# A nanobody against ribosomal protein uL23

The binder covers a surface of large ribosomal subunit protein uL23, from Puniceicoccales, formed by the N-terminal stretch, the end of a helix and the C-terminal tail. All structures and binding outcomes here are predictions, with no measured affinities behind them.

Target: MAHAANILIEPLLTEKATEAQSNLNQYTFKVMPHANATAIKQAIEEQFEVKVEAVQTVNVKPKFKMNRMRRGVIARRTPYKKAIVRLKEGQTIELV

Starting nanobody: EVQLVESGGGLVQAGGSLRLSCVASGILSDNSWLAWYRQPPGNERDWVATIVRRYATYADSVKGRFTVSRDNAKNTLYLQMNSLEPEDTATYYCWDSRRRIWGQGTLVTVSS

Predicted starting complex, target first:
Amino acid sequence: MAHAANILIEPLLTEKATEAQSNLNQYTFKVMPHANATAIKQAIEEQFEVKVEAVQTVNVKPKFKMNRMRRGVIARRTPYKKAIVRLKEGQTIELV
Amino acid sequence: EVQLVESGGGLVQAGGSLRLSCVASGILSDNSWLAWYRQPPGNERDWVATIVRRYATYADSVKGRFTVSRDNAKNTLYLQMNSLEPEDTATYYCWDSRRRIWGQGTLVTVSS
């Protein structure tokens, strides 16, 4: 059975993501590449006991950086998926 | 290399309690999804509980009896198991979703 530990990798706590929490009640997570919006919604609702109004996923391509020691491969980040999750009004998750 | 080591398993009578520990050789992040799984003899590994920061969730079969917690200063994940039943007999494993690593497991046997 798929579960939050198998769908969600970690919250993203960039300045932009933190502002979205305060202003838009939106929370950003790095998720497994195979995760779809329904699975993400279920995992968040179960883990945090909240209601999710919307989930948007974004496939993020890493920016390639030069690393001559390893032909660039070591510095290259793997592609990842992030999820932007908006909660029902009045609900919050403490991630900071 | 980071390793997870479970301990605290043993033989206990039904209705008894045990506290399992999972010690990491590296620093545990507050934002890692940490979980307990168990594998009953001859069966597949089943999910038990997951914790991220202060948020914990549990399989229906253990709700109200088991409590997951963490002590980041000691790099340790805990599972407090109360009101144990023979059906709780299994090897218990900890899991770190960020590093995608398992511990070696600790055996819990509950006798009637």

Numbering runs sequentially along each chain, not by an antibody scheme. Residues are the binder's unless marked as the target's. Each step mutates the working design, the best so far, and is compared with it.

## Step 1: Tyr50, Trp53, Phe54

Problem: What happens with tyrosine in place of Thr50, tryptophan in place of Arg53 and phenylalanine in place of Arg54?

Solution: The set is predicted to be harmful. Originally, these CDR2 residues graze target Ala5 and Gln47, rest on target Leu95 and form a salt bridge with target Glu94, respectively. Three rings may crowd the site, but no reliable pose emerges to confirm this.

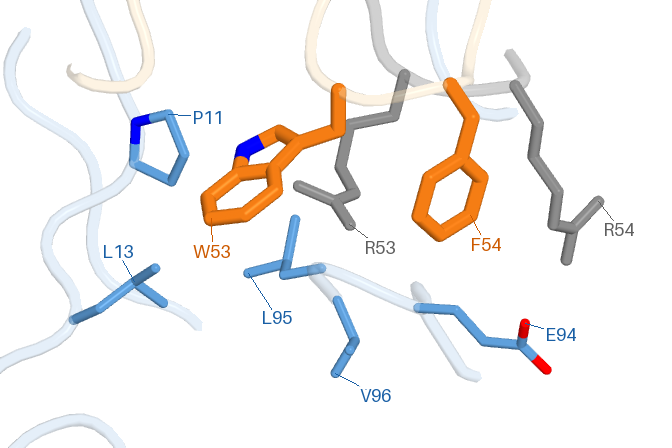
Trp53 and Phe54 near target Glu94 and Leu95, with old side chains gray, new ones orange and target residues blue. Dashes in these pictures mark polar contacts in a single prediction; some don't hold up in repeat predictions, and the text doesn't count them.

## Step 2: Ser53, Ser54

Problem: What about serine in place of both Arg53 and Arg54?

Solution: The pair is predicted to be neutral and is not kept. The contact with target Leu95 and the salt bridge to target Glu94 disappear, leaving Ser53 just brushing that glutamate. Neither arginine seems essential, perhaps because exposed salt bridges compete with water.

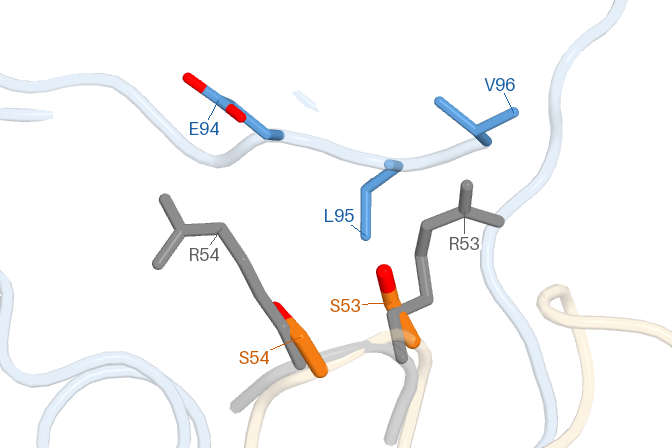
Ser53 and Ser54 near target Glu94, Leu95 and Val96.

## Step 3: Tyr53, Ala97

Problem: How does the design fare with tyrosine in place of Arg53 and alanine in place of Ser97?

Solution: Predicted affinity rises, and both mutations are kept. Where arginine meets only target Leu95, Tyr53 also reaches target Pro11 and Val96, a nonpolar patch that plausibly suits a ring. Position 97, in CDR3, still makes only light contact, while Trp33 gains a backbone hydrogen bond with target Ile9.

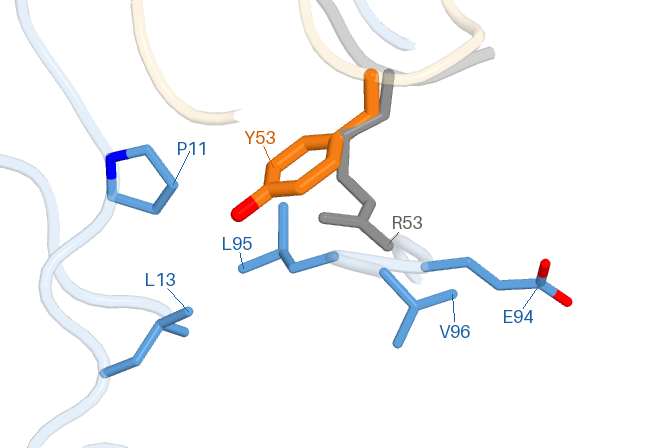
Tyr53 beside target Pro11, Leu95 and Val96.

## Step 4: Phe33, Val50

Problem: What follows from phenylalanine in place of Trp33 and valine in place of Thr50?

Solution: The calculation favors the pair, which joins the working design. In CDR1, Phe33 keeps tryptophan's contacts with target Ala4, Leu8, Ile9, Glu10, Phe29, Gln47 and Phe48, but loses target Pro11 and the hydrogen bonds to target Ile9 and Gln47. Val50 sits firmly against target Ala5 and Gln47, which threonine only skims. Better nonpolar packing may outweigh the lost bonds.

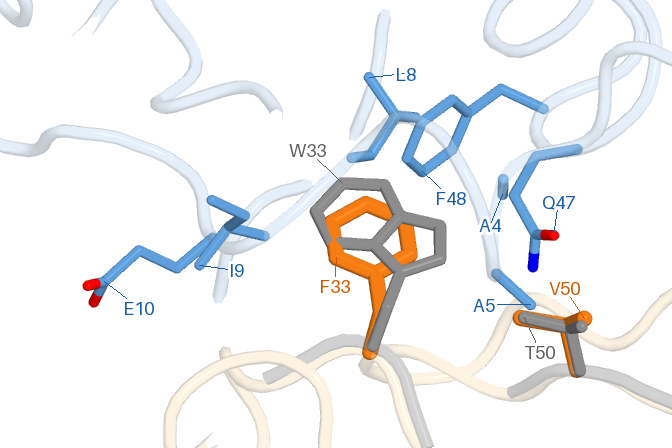
Phe33 and Val50 among target Ala5, Leu8, Ile9, Gln47 and Phe48.

## Step 5: Ser31, Ile54, Tyr57

Problem: What do serine in place of Asn31, isoleucine in place of Arg54 and tyrosine in place of Thr57 do?

Solution: They are predicted to be strongly deleterious. The original residues meet target Pro11, Glu94 and Gln47, respectively; the variant cannot be placed reliably. Tyrosine may be too bulky beside the target helix.

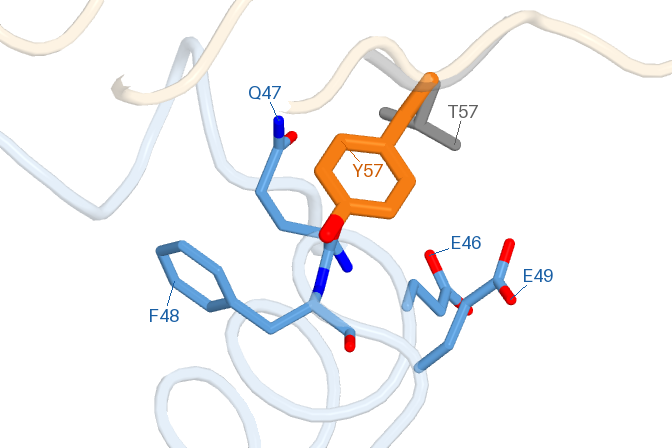
Tyr57, overlaid on the earlier pose, near target Glu46 and Gln47.

## Step 6: Ser31, Asp32, Ser57

Problem: And serine in place of Asn31, aspartate in place of Ser32 and serine in place of Thr57?

Solution: These are predicted to stabilize the complex and are carried forward. Ser57 retains the contact with target Gln47 and adds a hydrogen bond, a plausible source of the gain. Ser31 still meets target Pro11, position 32 loses its faint touch on target Ile9, and framework Tyr37 loses a hydrogen bond to target Asn6.

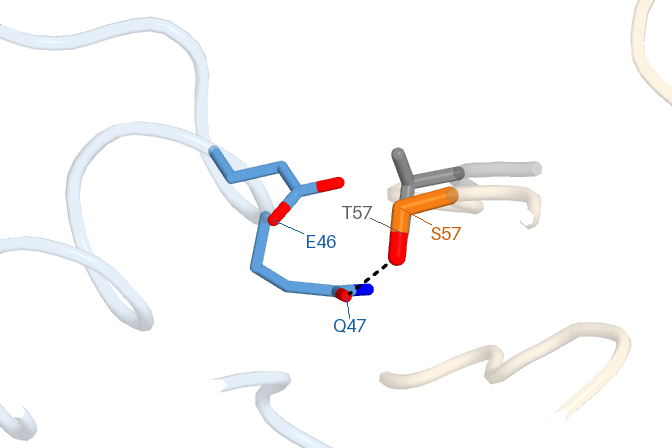
Ser57 beside target Glu46 and Gln47.

## Step 7: Ile98, Gly100

Problem: What is the effect of isoleucine in place of Arg98 and glycine in place of Arg100?

Solution: Predicted affinity falls sharply, and the pose becomes uncertain. In CDR3, Arg98 lies against target Glu10, while Arg100 merely grazes target Ile9, Met32 and Pro33. Losing a positive charge beside the glutamate is the likelier cost.

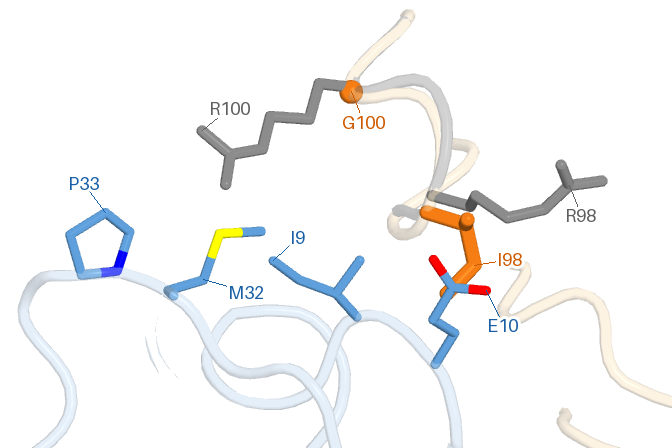
Ile98 and Gly100, overlaid on the earlier pose, near target Glu10 and Met32.

## Step 8: Gln33, His53

Problem: How do glutamine in place of Phe33 and histidine in place of Tyr53 compare?

Solution: They are strongly disfavored by the calculation, which finds no dependable pose. The original rings cover nonpolar groups: target Leu8, Ile9 and Phe29 for Phe33, target Leu95 and Val96 for Tyr53. Smaller, more polar replacements probably cover them poorly.

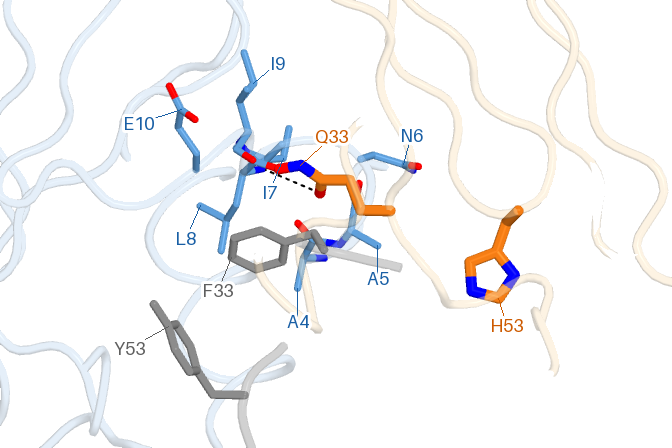
The Gln33 and His53 variant, with target Ala4, Leu8, Ile9 and Glu10.

## Step 9: Tyr35, Met53, Pro97

Problem: What comes of tyrosine in place of Ala35, methionine in place of Tyr53 and proline in place of Ala97?

Solution: The trio is predicted to destabilize the complex. Unlike alanine, Tyr35 reaches target Asn6 and hydrogen-bonds to target Gln47. Met53 trades target Val96 for Leu13, and Pro97 presses on target Ile9. However, Phe33, Tyr37 and Trp47 lose target Ala4, Ala5 and His3, respectively, so the new contacts may come at the expense of the target's N-terminus.

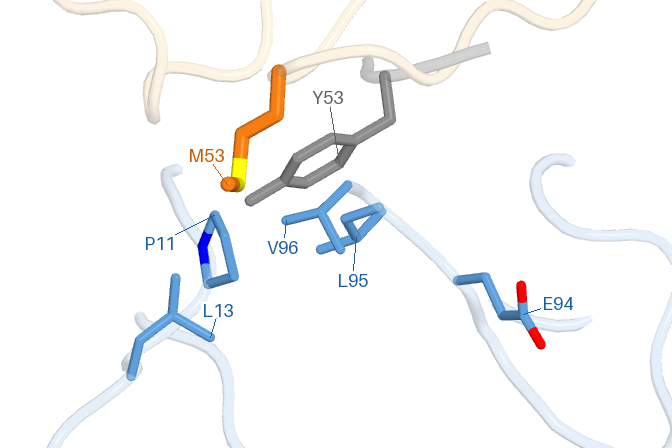
Met53 near target Leu13, Leu95 and Val96.

## Step 10: Gly31, Trp55, Leu58

Problem: What happens with glycine in place of Ser31, tryptophan in place of Tyr55 and leucine in place of Tyr58?

Solution: A large drop in affinity is predicted, with no trustworthy pose. Ser31 meets target Pro11, and Tyr58 skims target Glu46. Tyr55, in CDR2, does more: it lies against target Phe48, Ile93 and Glu94, hydrogen-bonding to that glutamate's backbone and, through its own backbone, to target Gln47. Tryptophan may not reproduce this fit.

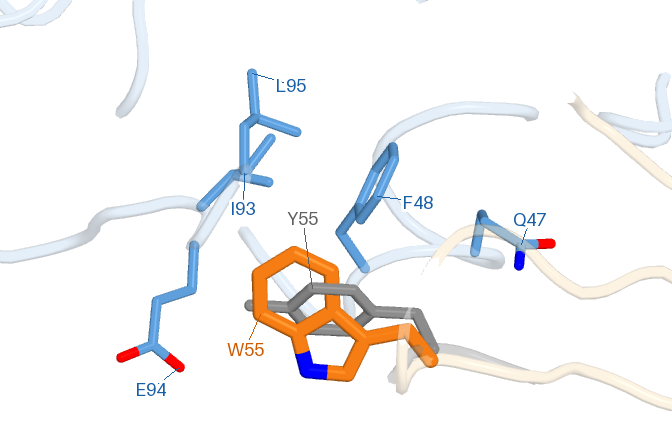
Trp55, overlaid on the earlier pose, near target Phe48, Ile93 and Glu94.

## Step 11: Pro30, Val97, Gly100

Problem: What about proline in place of Asp30, valine in place of Ala97 and glycine in place of Arg100?

Solution: The set is predicted to be beneficial and is adopted. Val97 turns a light touch on target Ile9 into real packing, as might suit two branched nonpolar side chains. Positions 30 and 100 give up marginal contacts, Phe33 loses target Phe48, and Trp95 loses a hydrogen bond to target Ala5. Gly100 is tolerated here, which points to Ile98 as the liability in step 7.

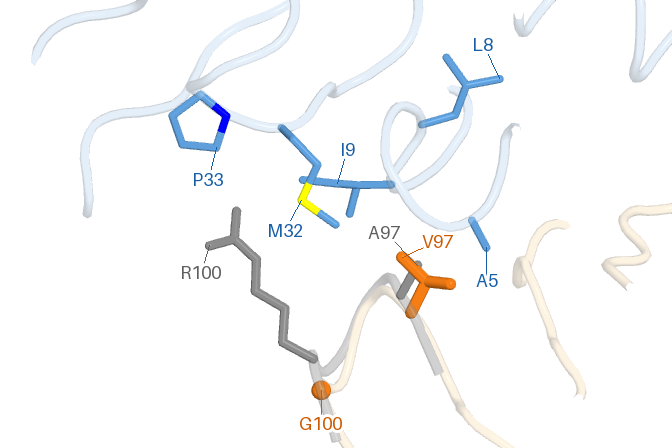
Val97 and Gly100 near target Ile9 and Met32.

## Step 12: Arg31, Tyr33, Val51

Problem: What results from arginine in place of Ser31, tyrosine in place of Phe33 and valine in place of Ile51?

Solution: The calculation strongly disfavors them and leaves the pose unresolved. Ile51 hardly meets the target, so likelier causes are a hydroxyl buried near target Leu8 and Phe29, or arginine crowding target Pro11.

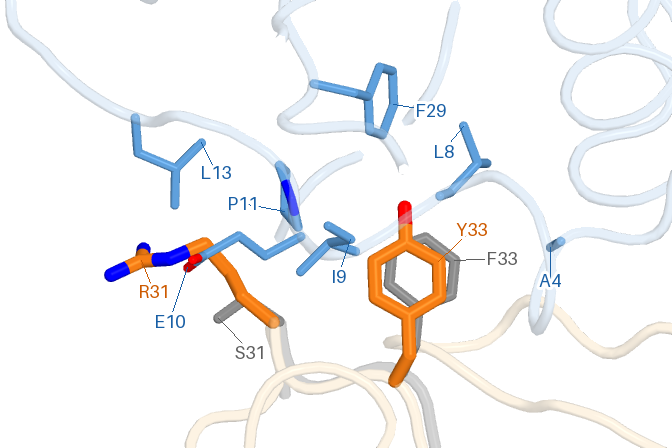
Tyr33 and Arg31, overlaid on the earlier pose, near target Leu8, Pro11 and Phe29.

## Step 13: Arg31, Lys55, Phe98

Problem: How do arginine in place of Ser31, lysine in place of Tyr55 and phenylalanine in place of Arg98 fare?

Solution: They are predicted to be very harmful, and no credible pose appears. Besides altering the contact with target Pro11, they remove the ring against target Phe48 and the salt bridge to target Glu10. Any of these could matter.

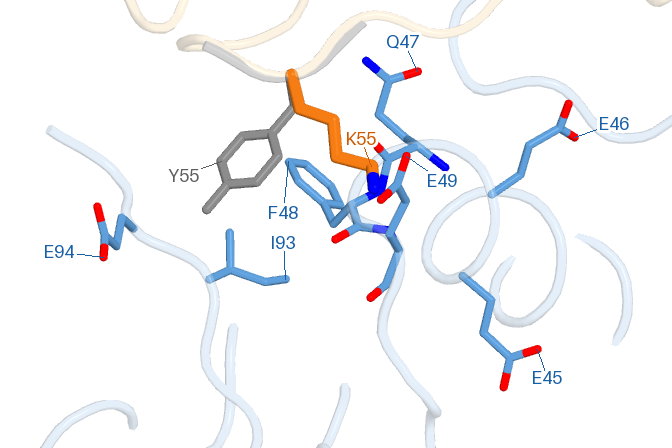
Lys55, overlaid on the earlier pose, near target Phe48 and Glu94.

## Step 14: Tyr33, Gln57, Leu97

Problem: And tyrosine in place of Phe33, glutamine in place of Ser57 and leucine in place of Val97?

Solution: Predicted affinity falls steeply. Each mutation enlarges a residue already in contact, with target Phe29, Gln47 and Ile9, respectively. Crowding is plausible, though the pose is too uncertain to tell.

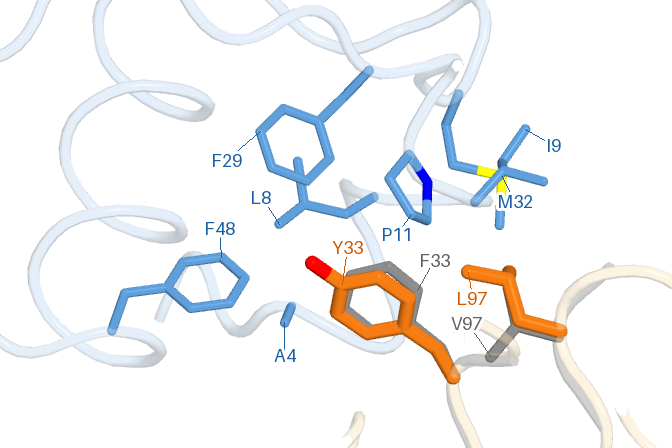
Tyr33 and Leu97, overlaid on the earlier pose, near target Ile9 and Phe29.

## Step 15: Phe53, Asn98

Problem: What do phenylalanine in place of Tyr53 and asparagine in place of Arg98 do?

Solution: The pair is predicted to destabilize the complex greatly, leaving no reliable pose. Phenylalanine could still cover target Leu95 and Val96, so suspicion falls on the short, uncharged Asn98, which cannot form a salt bridge with target Glu10.

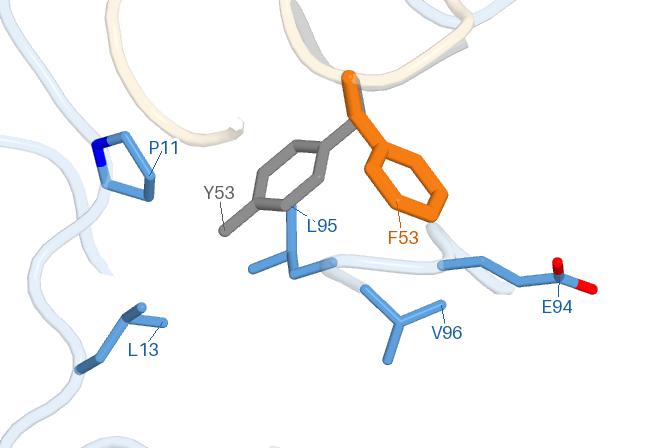
Phe53, overlaid on the earlier pose, near target Leu95 and Val96.

## Step 16: Pro55, Phe97

Problem: What follows from proline in place of Tyr55 and phenylalanine in place of Val97?

Solution: The change is predicted to be highly deleterious, with the binder's placement unclear. Proline lacks tyrosine's aromatic ring and hydroxyl and constrains a backbone that bonds to target Gln47. Phe97 may also overfill the space beside target Ile9.

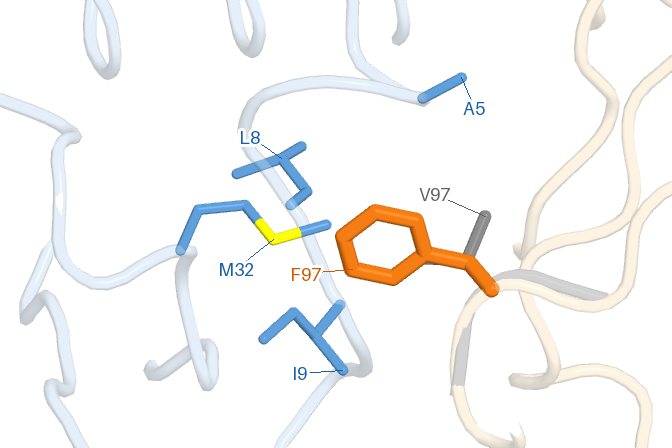
Phe97, overlaid on the earlier pose, near target Leu8 and Ile9.

## Step 17: Leu55, Arg57, Met58

Problem: What about leucine in place of Tyr55, arginine in place of Ser57 and methionine in place of Tyr58?

Solution: The calculation heavily disfavors this set and settles on no pose. Tyr58's contact is slight, but leucine cannot supply a side-chain hydrogen bond to target Glu94, and arginine may be too long beside target Gln47.

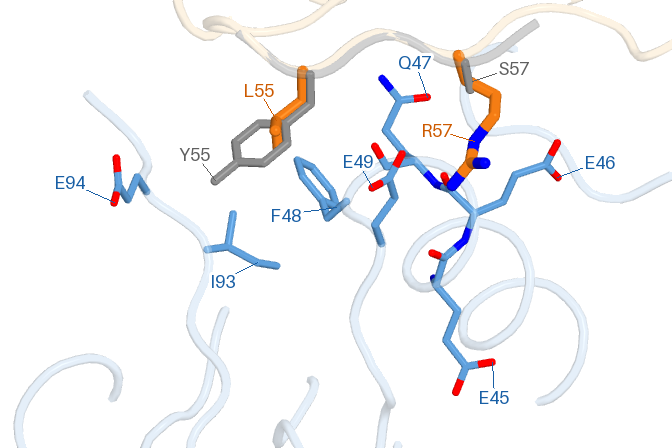
Leu55 and Arg57, overlaid on the earlier pose, near target Gln47 and Glu94.

## Step 18: Gln33, Glu98

Problem: What is the effect of glutamine in place of Phe33 and glutamate in place of Arg98?

Solution: Predicted affinity plunges. The binder adopts a different pose, with Gln33 hydrogen-bonded to the backbone of target Ala75 and Glu98 making no lasting contact. The original site probably suffers from both the missing ring and a negative charge facing target Glu10.

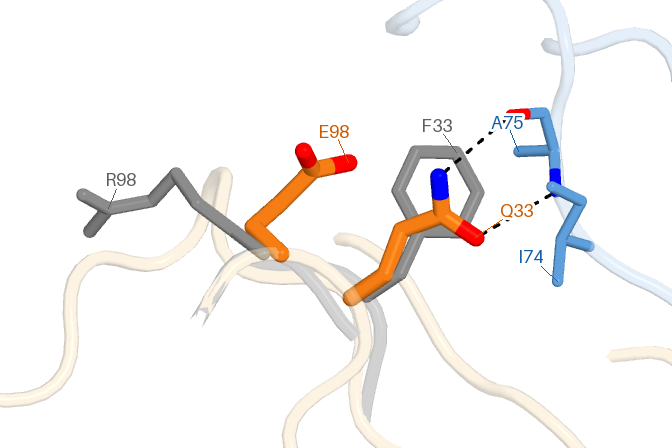
Gln33 and Glu98, with the old binder overlaid on the new pose, and target Ile74 and Ala75.

## Step 19: Lys53, Phe55, Phe57

Problem: What happens with lysine in place of Tyr53 and phenylalanine in place of both Tyr55 and Ser57?

Solution: These are predicted to be severely harmful and yield no convincing pose. Lysine brings charge to target Leu95 and Val96, while the phenylalanines lack the hydroxyls that presumably bond to target Glu94 and Gln47. Their separate costs are unknown.

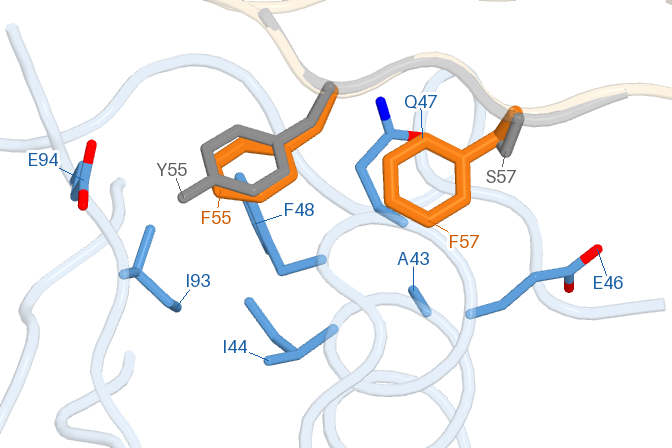
Phe55 and Phe57, overlaid on the earlier pose, near target Gln47, Phe48 and Glu94.

## What this target wants

The best design comes from step 11 and combines the mutations of steps 3, 4, 6 and 11. The calculation favors it greatly over the start and models its interface confidently.

Final nanobody: EVQLVESGGGLVQAGGSLRLSCVASGILSPSDFLAWYRQPPGNERDWVAVIVYRYASYADSVKGRFTVSRDNAKNTLYLQMNSLEPEDTATYYCWDVRRGIWGQGTLVTVSS

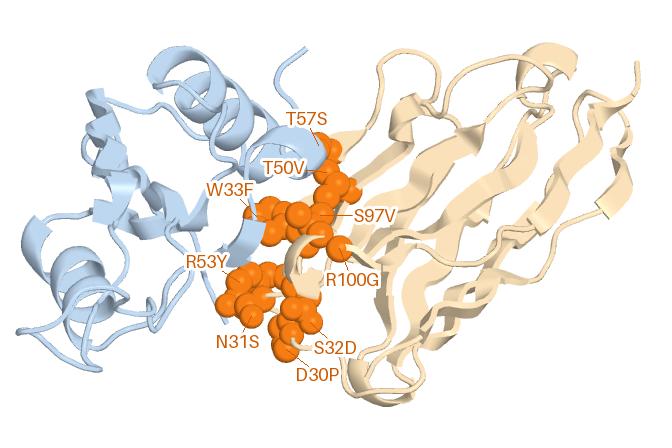
The final complex, target pale blue and binder pale orange, with side chains that differ from the start as orange spheres.

The predictions favor rings on the target's nonpolar patches: Phe33 against target Leu8, Ile9 and Phe29, Tyr53 against target Leu95 and Val96, and Tyr55 against target Phe48 and Ile93. Around them they favor compact side chains, with Val50 by target Ala5, Val97 by target Ile9, Ser31 by target Pro11 and Ser57 hydrogen-bonded to target Gln47. Arg98 supplies a positive charge opposite target Glu10, whereas the arginines at 54 and 100 appear dispensable.

They disfavor glutamine or tyrosine at 33, large side chains at 31 and 57, anything bigger than valine at 97, and every tested replacement of Tyr55 or Arg98. Since mutations always come in groups, these preferences for individual positions remain inferences.